# Editing a minibinder against an HPt domain-containing protein

The target was an HPt domain-containing protein from Paracoccaceae.

Target sequence: MTDRPNSDVPGSEPELDEKVLIRLFDLAGPEQTIEILDRLIMDLREVQQVLNRARSVDIATLRRQNHTLIGIAGTVGAAPLHRLALEAGRLLREGPEPGAEAVVAGLRPMVDRLISSLIAMRAGR

Starting minibinder: MSKEDLDRLLARVIRMFLRFRRGELDEEEADILEEMLDELLEEAEDEVDIALARYMRDVVRRRRRR

Co-folded model of the target and the binder:
Amino acid sequence: MTDRPNSDVPGSEPELDEKVLIRLFDLAGPEQTIEILDRLIMDLREVQQVLNRARSVDIATLRRQNHTLIGIAGTVGAAPLHRLALEAGRLLREGPEPGAEAVVAGLRPMVDRLISSLIAMRAGR
Amino acid sequence: MSKEDLDRLLARVIRMFLRFRRGELDEEEADILEEMLDELLEEAEDEVDIALARYMRDVVRRRRRR
């Protein structure tokens, strides 16, 4: 089996795409933007809780939360997380395929960092 | 659809989505929100708009399917 592409690009990790925030601010103003951020953080904490128990949670729950993660990561421009969540989704689709556990475990630190980034972004408002 | 029309649609969708998240929409209003999200995804070309619309539609669909 081929390995996943090695990401040697040093600038790809700190991706919160500020374009989403700017777009929300332009369309909805600061109050609704903050509310959307709060909902995103809330949804990510649910994902985080499931990922922390991934070995014991039923697979349907894991797939549902991973699908939510795919949506959030795509929305906020967290490209490496988005790509890994898409990979996890493929490996979980029909039942866990080989490598699913490792990919799902890799999501945890990325979700932790994204939550921290969104909280910091919210606080700086 | 014009860029201005798309912006207005997206702004309306965001407002209804937040009402949905707060539990303030009835089933008919939630149906309307899903229809507006479908229209938005047909018309949007900007990747940020597409990503926002997909996120909101996924959340709405998942929470309605308990």
């Amino acid at each position: 089996m081929t390995d996943r592409p090695n990401s040697d690009v040093p600038g790809s990790e700190p991706e919160l795409d500020e374009k989403v925030l700017i777009r929300l601010f332009d369309l909805a103003g600061p109050e609704q933007t903050i509310e959307i951020l709060d909902r995103l953080i809330m949804d990510l904490r649910e994902v985080q809780q499931v990922l922390n128990r991934a070995r014991s949670v039923d697979i349907a729950t894991l797939r549902r939360q991973n699908h939510t993660l795919i949506g959030i990561a795509g929305t906020v421009g967290a490209a490496p997380l988005h790509r890994l969540a898409l990979e996890a989704g493929r490996l979980l689709r029909e039942g866990p395929e080989p490598g699913a556990e490792a990919v799902v475990a890799g999501l945890r630190p990325m979700v932790d960092r994204l939550i921290s980034s969104l909280i910091a972004m919210r606080a700086g408002r | 659809m014009s860029k201005e029309d798309l912006d207005r649609l997206l702004a309306r969708v965001i407002r209804m989505f937040l009402r949905f998240r707060r539990g303030e929409l009835d089933e008919e209003e939630a149906d309307i929100l899903e229809e507006m999200l479908d229209e938005l995804l047909e018309e949007a070309e900007d990747e940020v708009d597409i990503a926002l619309a997909r996120y909101m539609r996924d959340v709405v669909r998942r929470r309605r399917r308990r």

Every structure and outcome described here came from computer prediction, not from measurement.

## Asp46Asn

We began in a binder loop, where Asp46 had no lasting contact with the target. With asparagine there, the modelled interface improved, and the edit was kept. Asn46 made no lasting contact either, so the contacts did not explain the gain.

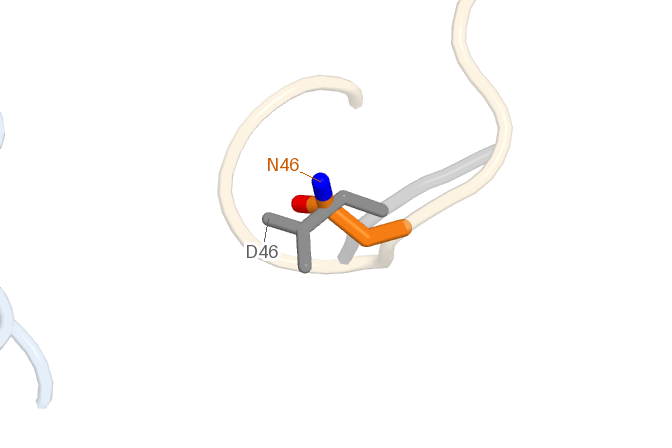
Asp46Asn, with the old binder laid onto the new pose, the old side chain gray and the new one orange; target residues, blue in these close-ups, are too distant to appear. Here and below, any dashes link polar atoms that lie close in one sampled model; only those that persist from model to model count as bonds in the text.

## Arg12Lys

Arg12, in the binder's first helix, also lacked a steady partner. The lysine candidate was a better predicted binder and became the best design so far. It kept the positive charge and stayed off the target, leaving the cause unclear.

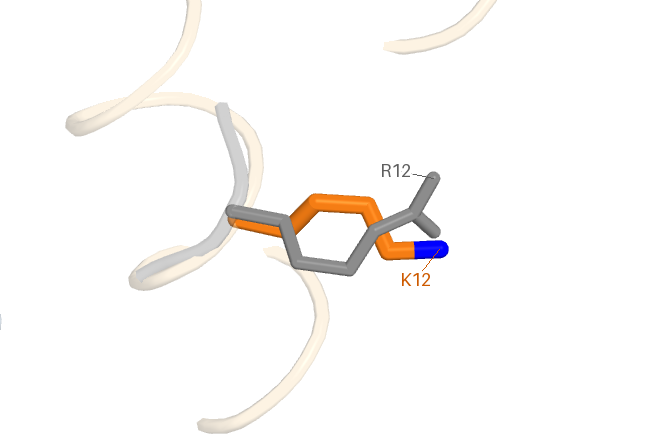
Arg12Lys, with no target residue near enough to draw.

## Leu18Ala/Arg21Gln/Arg62Leu

In the first helix, Leu18 lay against the target's Gln32, Glu35 and Ile36, while Arg21 rested on target Arg39, despite their like charges, and formed a salt bridge with Asp43. Arg62, in the third helix, only grazed the target.

This candidate came out far behind in the prediction and was dropped. Ala18 reached only Glu35, Gln21 lost the salt bridge, and Leu62 held no contact. The binder's Ala51 and Leu52 also lost contacts with target Gly74 and Thr75. Reduced nonpolar packing and the missing charge pair were both plausible causes.

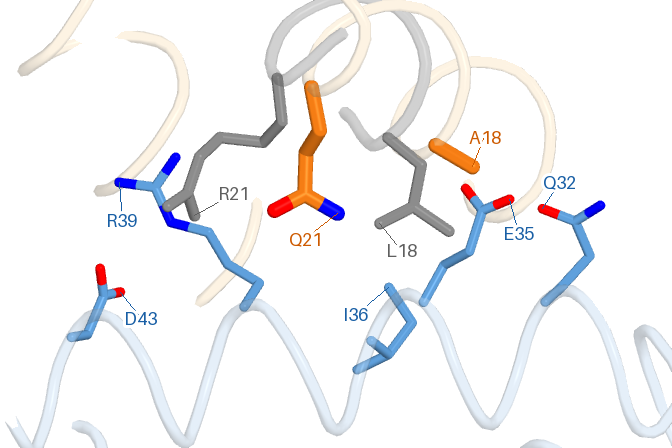
Arg21Gln and Leu18Ala beside target Gln32, Glu35, Ile36, Arg39 and Asp43.

## Arg15Met/Val48Ser/Val59Asn

Arg15, in the first helix, brushed target Gln32. In the third, Val48 packed against target Val20 and Val59 skimmed Asp43.

The modelled interaction got much weaker, and the edits were discarded. Yet Met15 and Ser48 kept the old contacts, and Asn59 added a hydrogen bond to Asp43. Perhaps polar groups were costly to bury where valines had sat, although the contacts alone did not account for the drop.

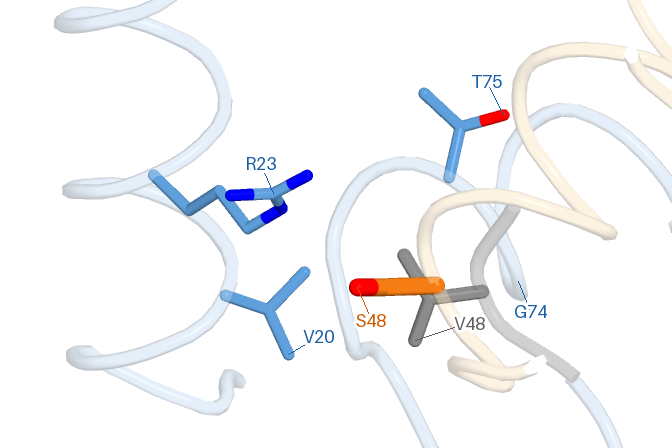
Val48Ser with target Val20, Arg23, Gly74 and Thr75.

## Ala11Ser/Ile32Glu/Glu39Arg

Ala11, in the first helix, lay just within reach of target Leu27. The binder's own Ile32 and Glu39, in the second helix, had no steady target contacts.

The candidate came out ahead in the prediction, and all three edits were carried forward. Ser11 hydrogen-bonded to the backbone of Leu27, while the other two stayed off the target. A small hydroxyl finding a backbone partner was an attractive explanation, but it was never tested alone.

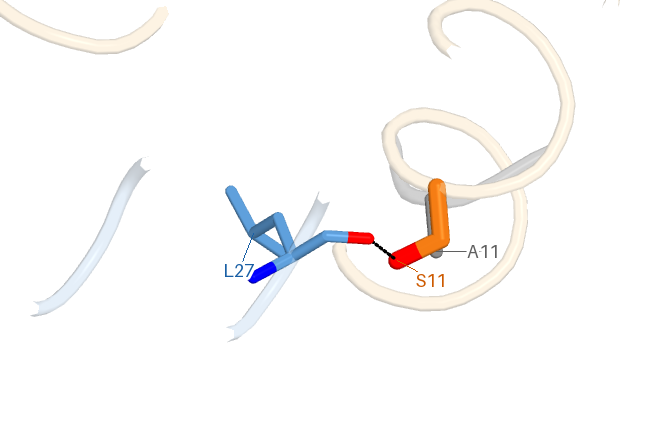
Ala11Ser next to target Leu27.

## Arg21Ile/Asp49Asn/Arg54Tyr

Binder Arg21 formed a salt bridge with target Asp43, and Asp49, in the third helix, formed one with target Arg23. Farther along that helix, Arg54 leaned on target His67.

The result was a poorer predicted binder, which was set aside. Ile21 still touched Arg39, but both salt bridges vanished, as did the binder's Ile14 contact with Leu27. Tyr54 gained a hydrogen bond to His67, apparently too little to compensate.

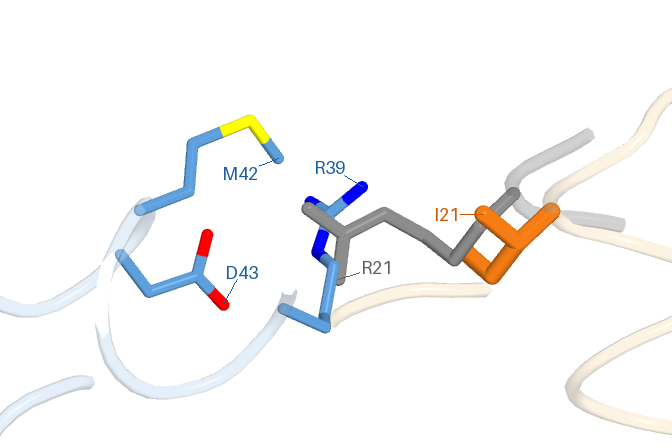
Arg21Ile among target Arg39, Met42 and Asp43.

## Leu18Phe/Leu52Ile/Arg63Ser

Leu18 covered target Gln32, Glu35 and Ile36. In the third helix, Leu52 packed against target Leu24 and Thr75, with a backbone hydrogen bond to the latter, and Arg63 paired with Asp43 and Glu46.

The modelled interface deteriorated sharply, and the candidate was rejected. Its placement was too uncertain to read contacts from. A bulky ring or a differently branched side chain may have fitted poorly, and serine could not replace arginine's charge.

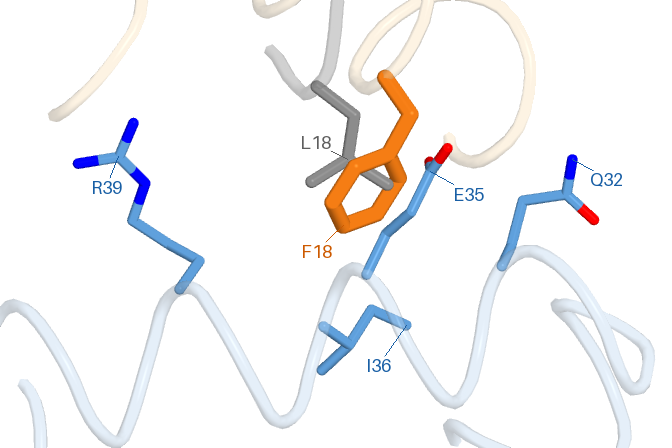
Leu18Phe with target Gln32, Glu35, Ile36 and Arg39.

## Lys3Pro/Arg8Glu/Arg15Ala

These edits all fell in the first helix, where Lys3 and Arg8 had no regular partners and Arg15 grazed target Gln32. The prediction was essentially unchanged, so the best design so far stood. Pro3 and Glu8 stayed clear and Ala15 still grazed Gln32, suggesting that these positive charges mattered little.

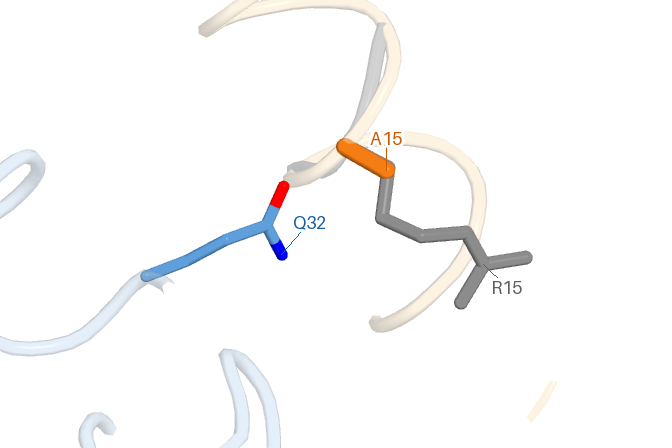
Arg15Ala near target Gln32.

## Leu6Ile/Phe17Tyr/Val48Ala

Leu6 and Phe17, in the first helix, had no steady hold on the target, while Val48 sat against target Val20.

The modelled interaction got stronger, and this became the best design so far. Tyr17 now packed against target Ile36, Ala48 kept Val20, and Ile6 remained uninvolved. The ring's added packing may have helped, though the edits were not separated. Since position 48 accepted alanine, small size alone seemed an unlikely reason for the earlier serine result.

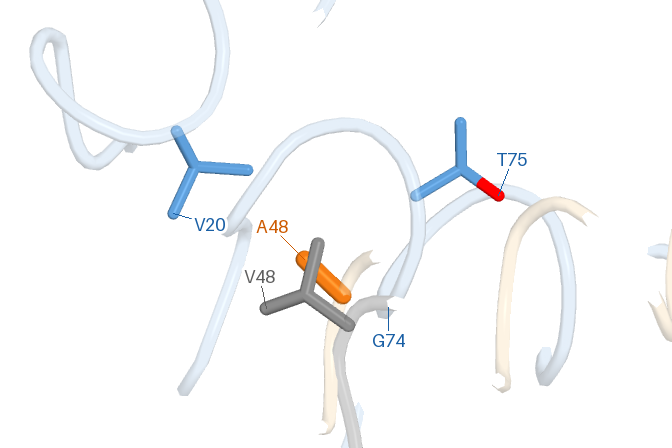
Val48Ala with target Val20, Gly74 and Thr75.

## Glu42Ala

Glu42, in the binder's second helix, made no lasting target contact. Alanine left the modelled interface about as it was and was not adopted. It made no contact either, as expected for a position outside the interface.

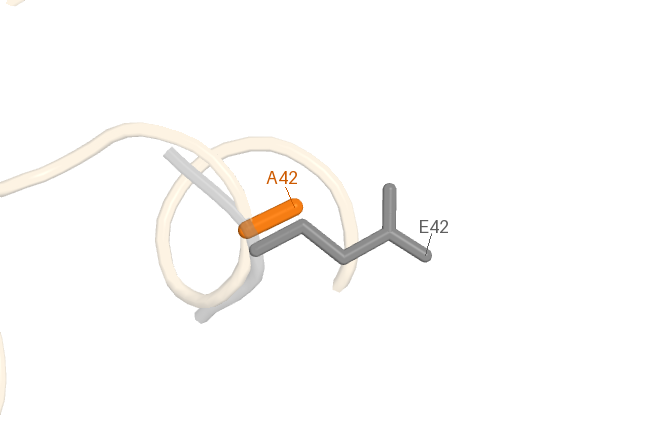
Glu42Ala, with no target residue within drawing range.

## Leu41Ile

Its neighbour Leu41 was likewise out of contact. The candidate came out level in the prediction, and leucine stayed. Ile41 found no partner, and binder Arg62 drew near the like-charged target Arg64 without evident cost.

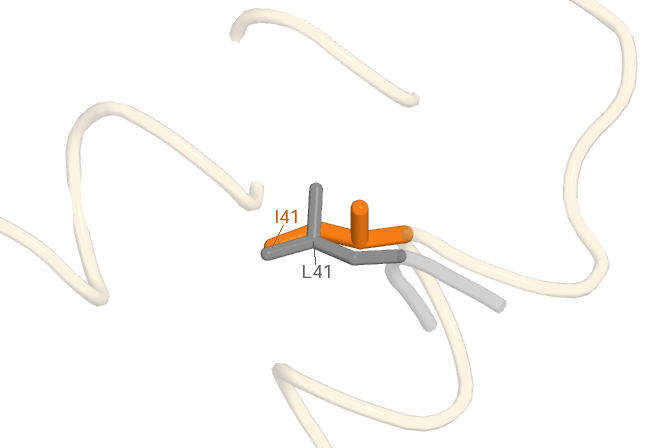
Leu41Ile, with no target residue close enough to show.

## Leu10Val/Ala51Leu/Tyr55Phe

Leu10, in the first helix, touched target Leu27. In the third, Ala51 nestled against target Gly74 and made a backbone hydrogen bond to Thr75. Tyr55 packed among target Leu40, Asp43, Thr68, Gly71 and Ile72, and hydrogen-bonded to Asp43.

This was a far poorer predicted binder and went no further. Val10 kept Leu27, but Leu51 only skimmed Gly74 and Thr75. Phe55 retained much of the packing but, lacking a hydroxyl, lost the bond to Asp43. Binder Ile14 and Tyr17 lost contacts too, and Leu52 its hydrogen bond. A glycine lets a partner helix approach closely, so the larger Leu51 may have wedged the surfaces apart.

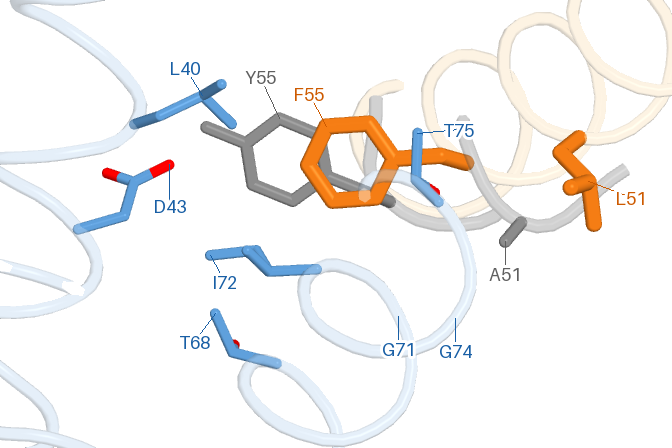
Tyr55Phe and Ala51Leu against target Leu40, Asp43, Thr68, Gly71, Ile72, Gly74 and Thr75.

## Tyr17Phe/Arg22Asn/Asp58Glu

In the first helix, Tyr17 rested on target Ile36 and Arg22 formed a salt bridge with Glu35. Asp58, in the third, hydrogen-bonded to target His67.

The candidate fell far behind in the prediction and was not kept. Phe17 still reached Ile36, Asn22 traded the salt bridge for hydrogen bonds to Glu35 and Arg39, and the longer Glu58 hardly met His67. Charge at 22 and reach at 58 were the likelier causes, though the missing hydroxyl at 17 could have contributed.

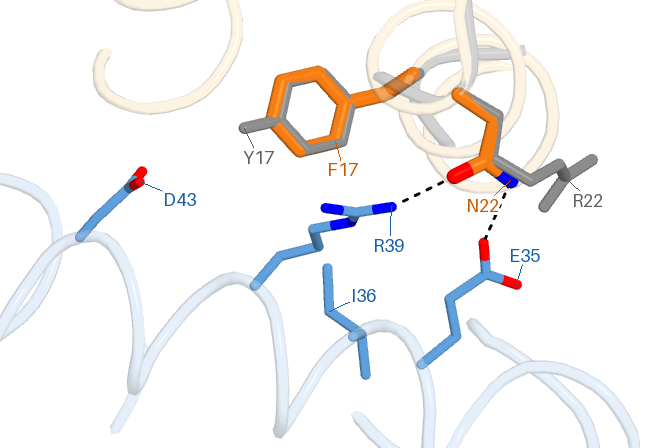
Arg22Asn and Tyr17Phe beside target Glu35, Ile36, Arg39 and Asp43.

## Leu10Val/Arg15Ala/Arg62Trp

In the best design so far, Leu10 touched target Leu27, Arg15 lay on Gln32, and Arg62 hydrogen-bonded to Thr68.

The modelled interaction held about steady, and nothing was adopted. Val10 kept Leu27, Ala15 grazed Gln32, and Trp62 lay on target Arg64 instead. Binder Tyr17, Ala48 and Leu52 lost some packing, while Ile14 gained Ile36. Valine's tolerance here pointed to positions 51 and 55 for the earlier Leu10Val/Ala51Leu/Tyr55Phe loss.

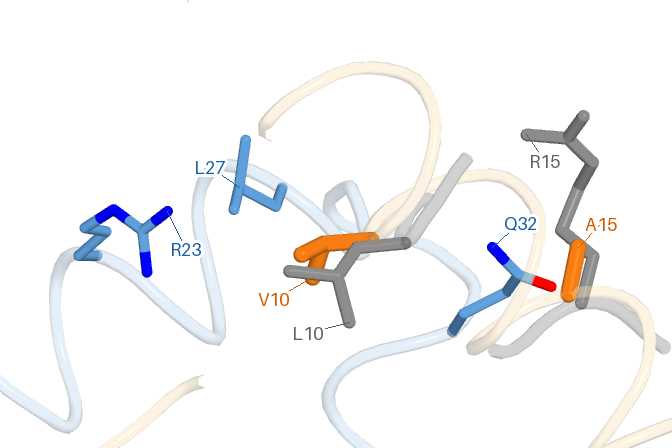
Leu10Val and Arg15Ala with target Arg23, Leu27 and Gln32.

## Arg15Ala

Here Arg15, which packed against target Gln32, was changed alone. The candidate was neither a better nor a poorer predicted binder, and arginine stayed. Alanine scarcely reached Gln32, so that packing seemed dispensable.

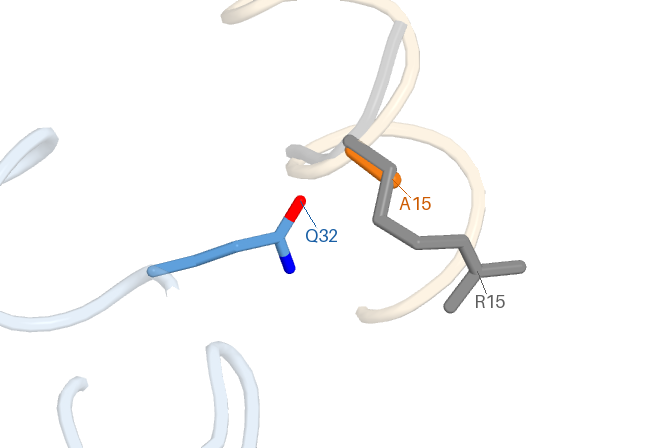
Arg15Ala alongside target Gln32.

## Arg15Ala/Val59Ile/Arg62Trp

Arg15 met target Gln32, Val59 skimmed Asp43, and Arg62 bonded to Thr68. The prediction showed no real change, and the edits were left behind. Ala15 brushed Gln32, Ile59 brushed Asp43 and Thr68, and Trp62 again found Arg64. Position 59 apparently had room for a slightly larger nonpolar group.

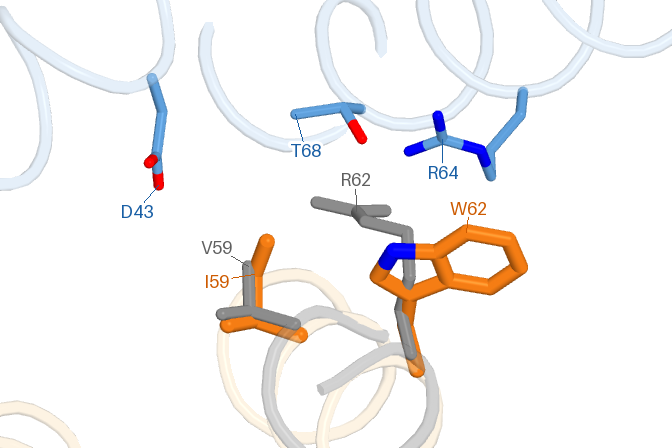
Arg62Trp and Val59Ile near target Asp43, Arg64 and Thr68.

## Arg61Lys/Arg62Trp/Arg65Ala

Of these arginines at the binder's C-terminal end, only Arg62 held the target, through Thr68. The modelled interface stayed much the same, as did the best design so far. Lys61 and Ala65 had no steady partners, and Trp62 packing against target Arg64 may have offset the lost hydrogen bond.

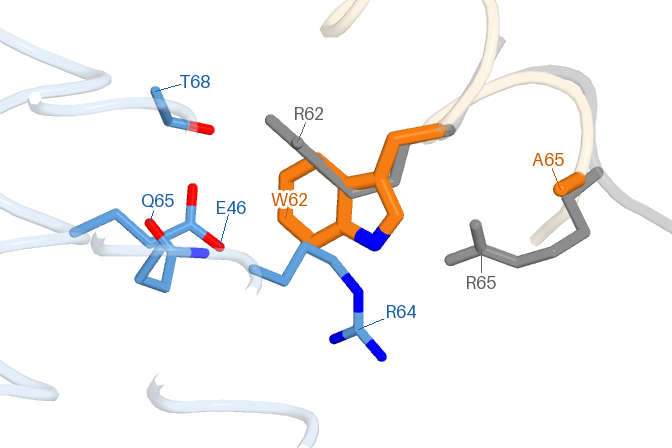
Arg62Trp and Arg65Ala with target Glu46, Arg64, Gln65 and Thr68.

## Leu10Val/Glu42Ala/Arg62Trp

Leu10 contacted target Leu27, Glu42 had no partner, and Arg62 bonded to target Thr68. This candidate roughly tied in the prediction and was not taken up. Val10 held Leu27, Ala42 stayed free, and Trp62 met Arg64. Binder Ile14, Tyr17 and Ala48 lost packing, which suggested that those contacts were not essential.

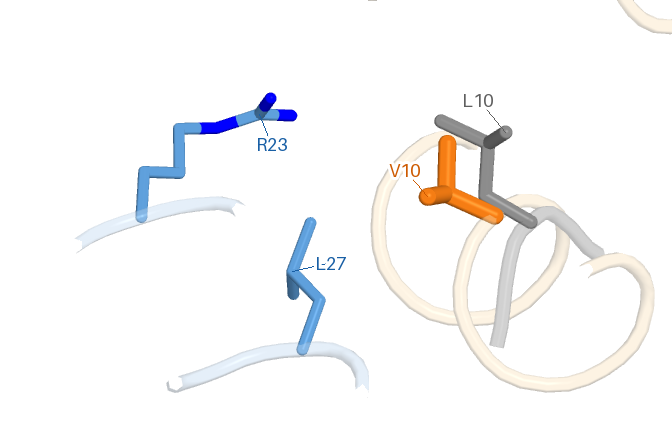
Leu10Val beside target Arg23 and Leu27.

## Arg22Glu/Ala51Leu/Tyr55Thr

Arg22 paired with target Glu35, Ala51 sat against Gly74 and Thr75, and Tyr55 spanned the patch around Leu40 and Ile72 while bonding to Asp43.

The modelled interaction became far weaker, and the edits were rejected. No reliable pose emerged, so the reasons were only inferred: Glu22 could repel Glu35, Leu51 could crowd Gly74, and threonine was probably too short to replace tyrosine.

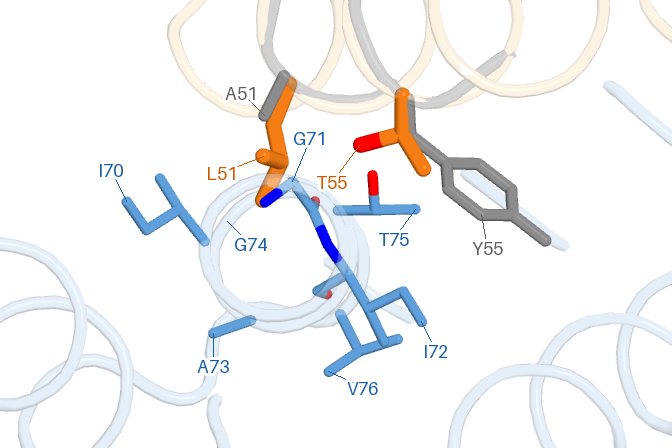
Tyr55Thr and Ala51Leu, laid onto the earlier design's pose, with target Ile70, Gly71, Ile72, Ala73, Gly74, Thr75 and Val76.

## The overall best design

The best design was the one reached with Leu6Ile/Phe17Tyr/Val48Ala, which also carried Asp46Asn, Arg12Lys and Ala11Ser/Ile32Glu/Glu39Arg. It was a far better predicted binder than the start, with a confidently modelled interface.

Final sequence: MSKEDIDRLLSKVIRMYLRFRRGELDEEEADELEEMLDRLLEEAENEADIALARYMRDVVRRRRRR

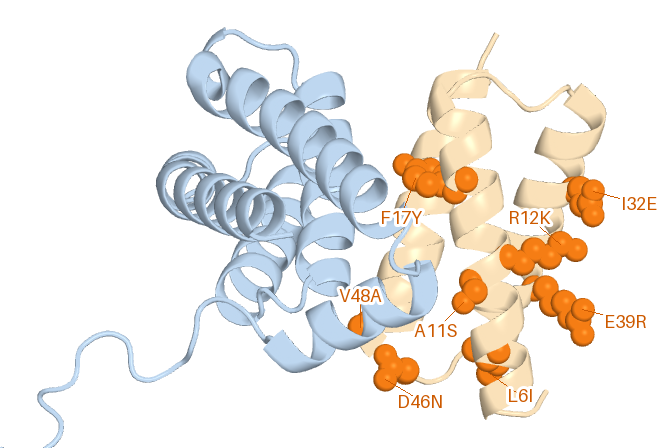
The whole final complex, with the target pale blue, the binder pale orange and the side chains that differ from the start as orange spheres.

## What this target wanted from a binder

The predictions favored two binder helices laid against the target's helices, though most evidence came from grouped edits. On the third helix, they favored a small residue at 51 against target Gly74, leucine at 52 against Leu24 and Thr75, and tyrosine at 55, its ring in the Leu40 and Ile72 patch and its hydroxyl available to Asp43. A small nonpolar residue at 48 suited target Val20.

On the first helix, they favored nonpolar side chains at 10 and 14 over target Leu27, serine at 11 by its backbone, and tyrosine at 17 and leucine at 18 against Ile36. Complementary charges accompanied this packing: binder Arg21 and Arg63 toward target Asp43, Arg22 toward Glu35, and Asp7 and Asp49 toward Arg23. Binder Asp58 supplied a hydrogen bond to target His67.

Positions 15 and 62 and the second-helix sites tried were forgiving. The predictions disfavored combinations that enlarged 51, replaced Tyr55, reshaped the leucines at 18 and 52, made 48 and 59 polar, or gave up salt bridges, even when new hydrogen bonds appeared.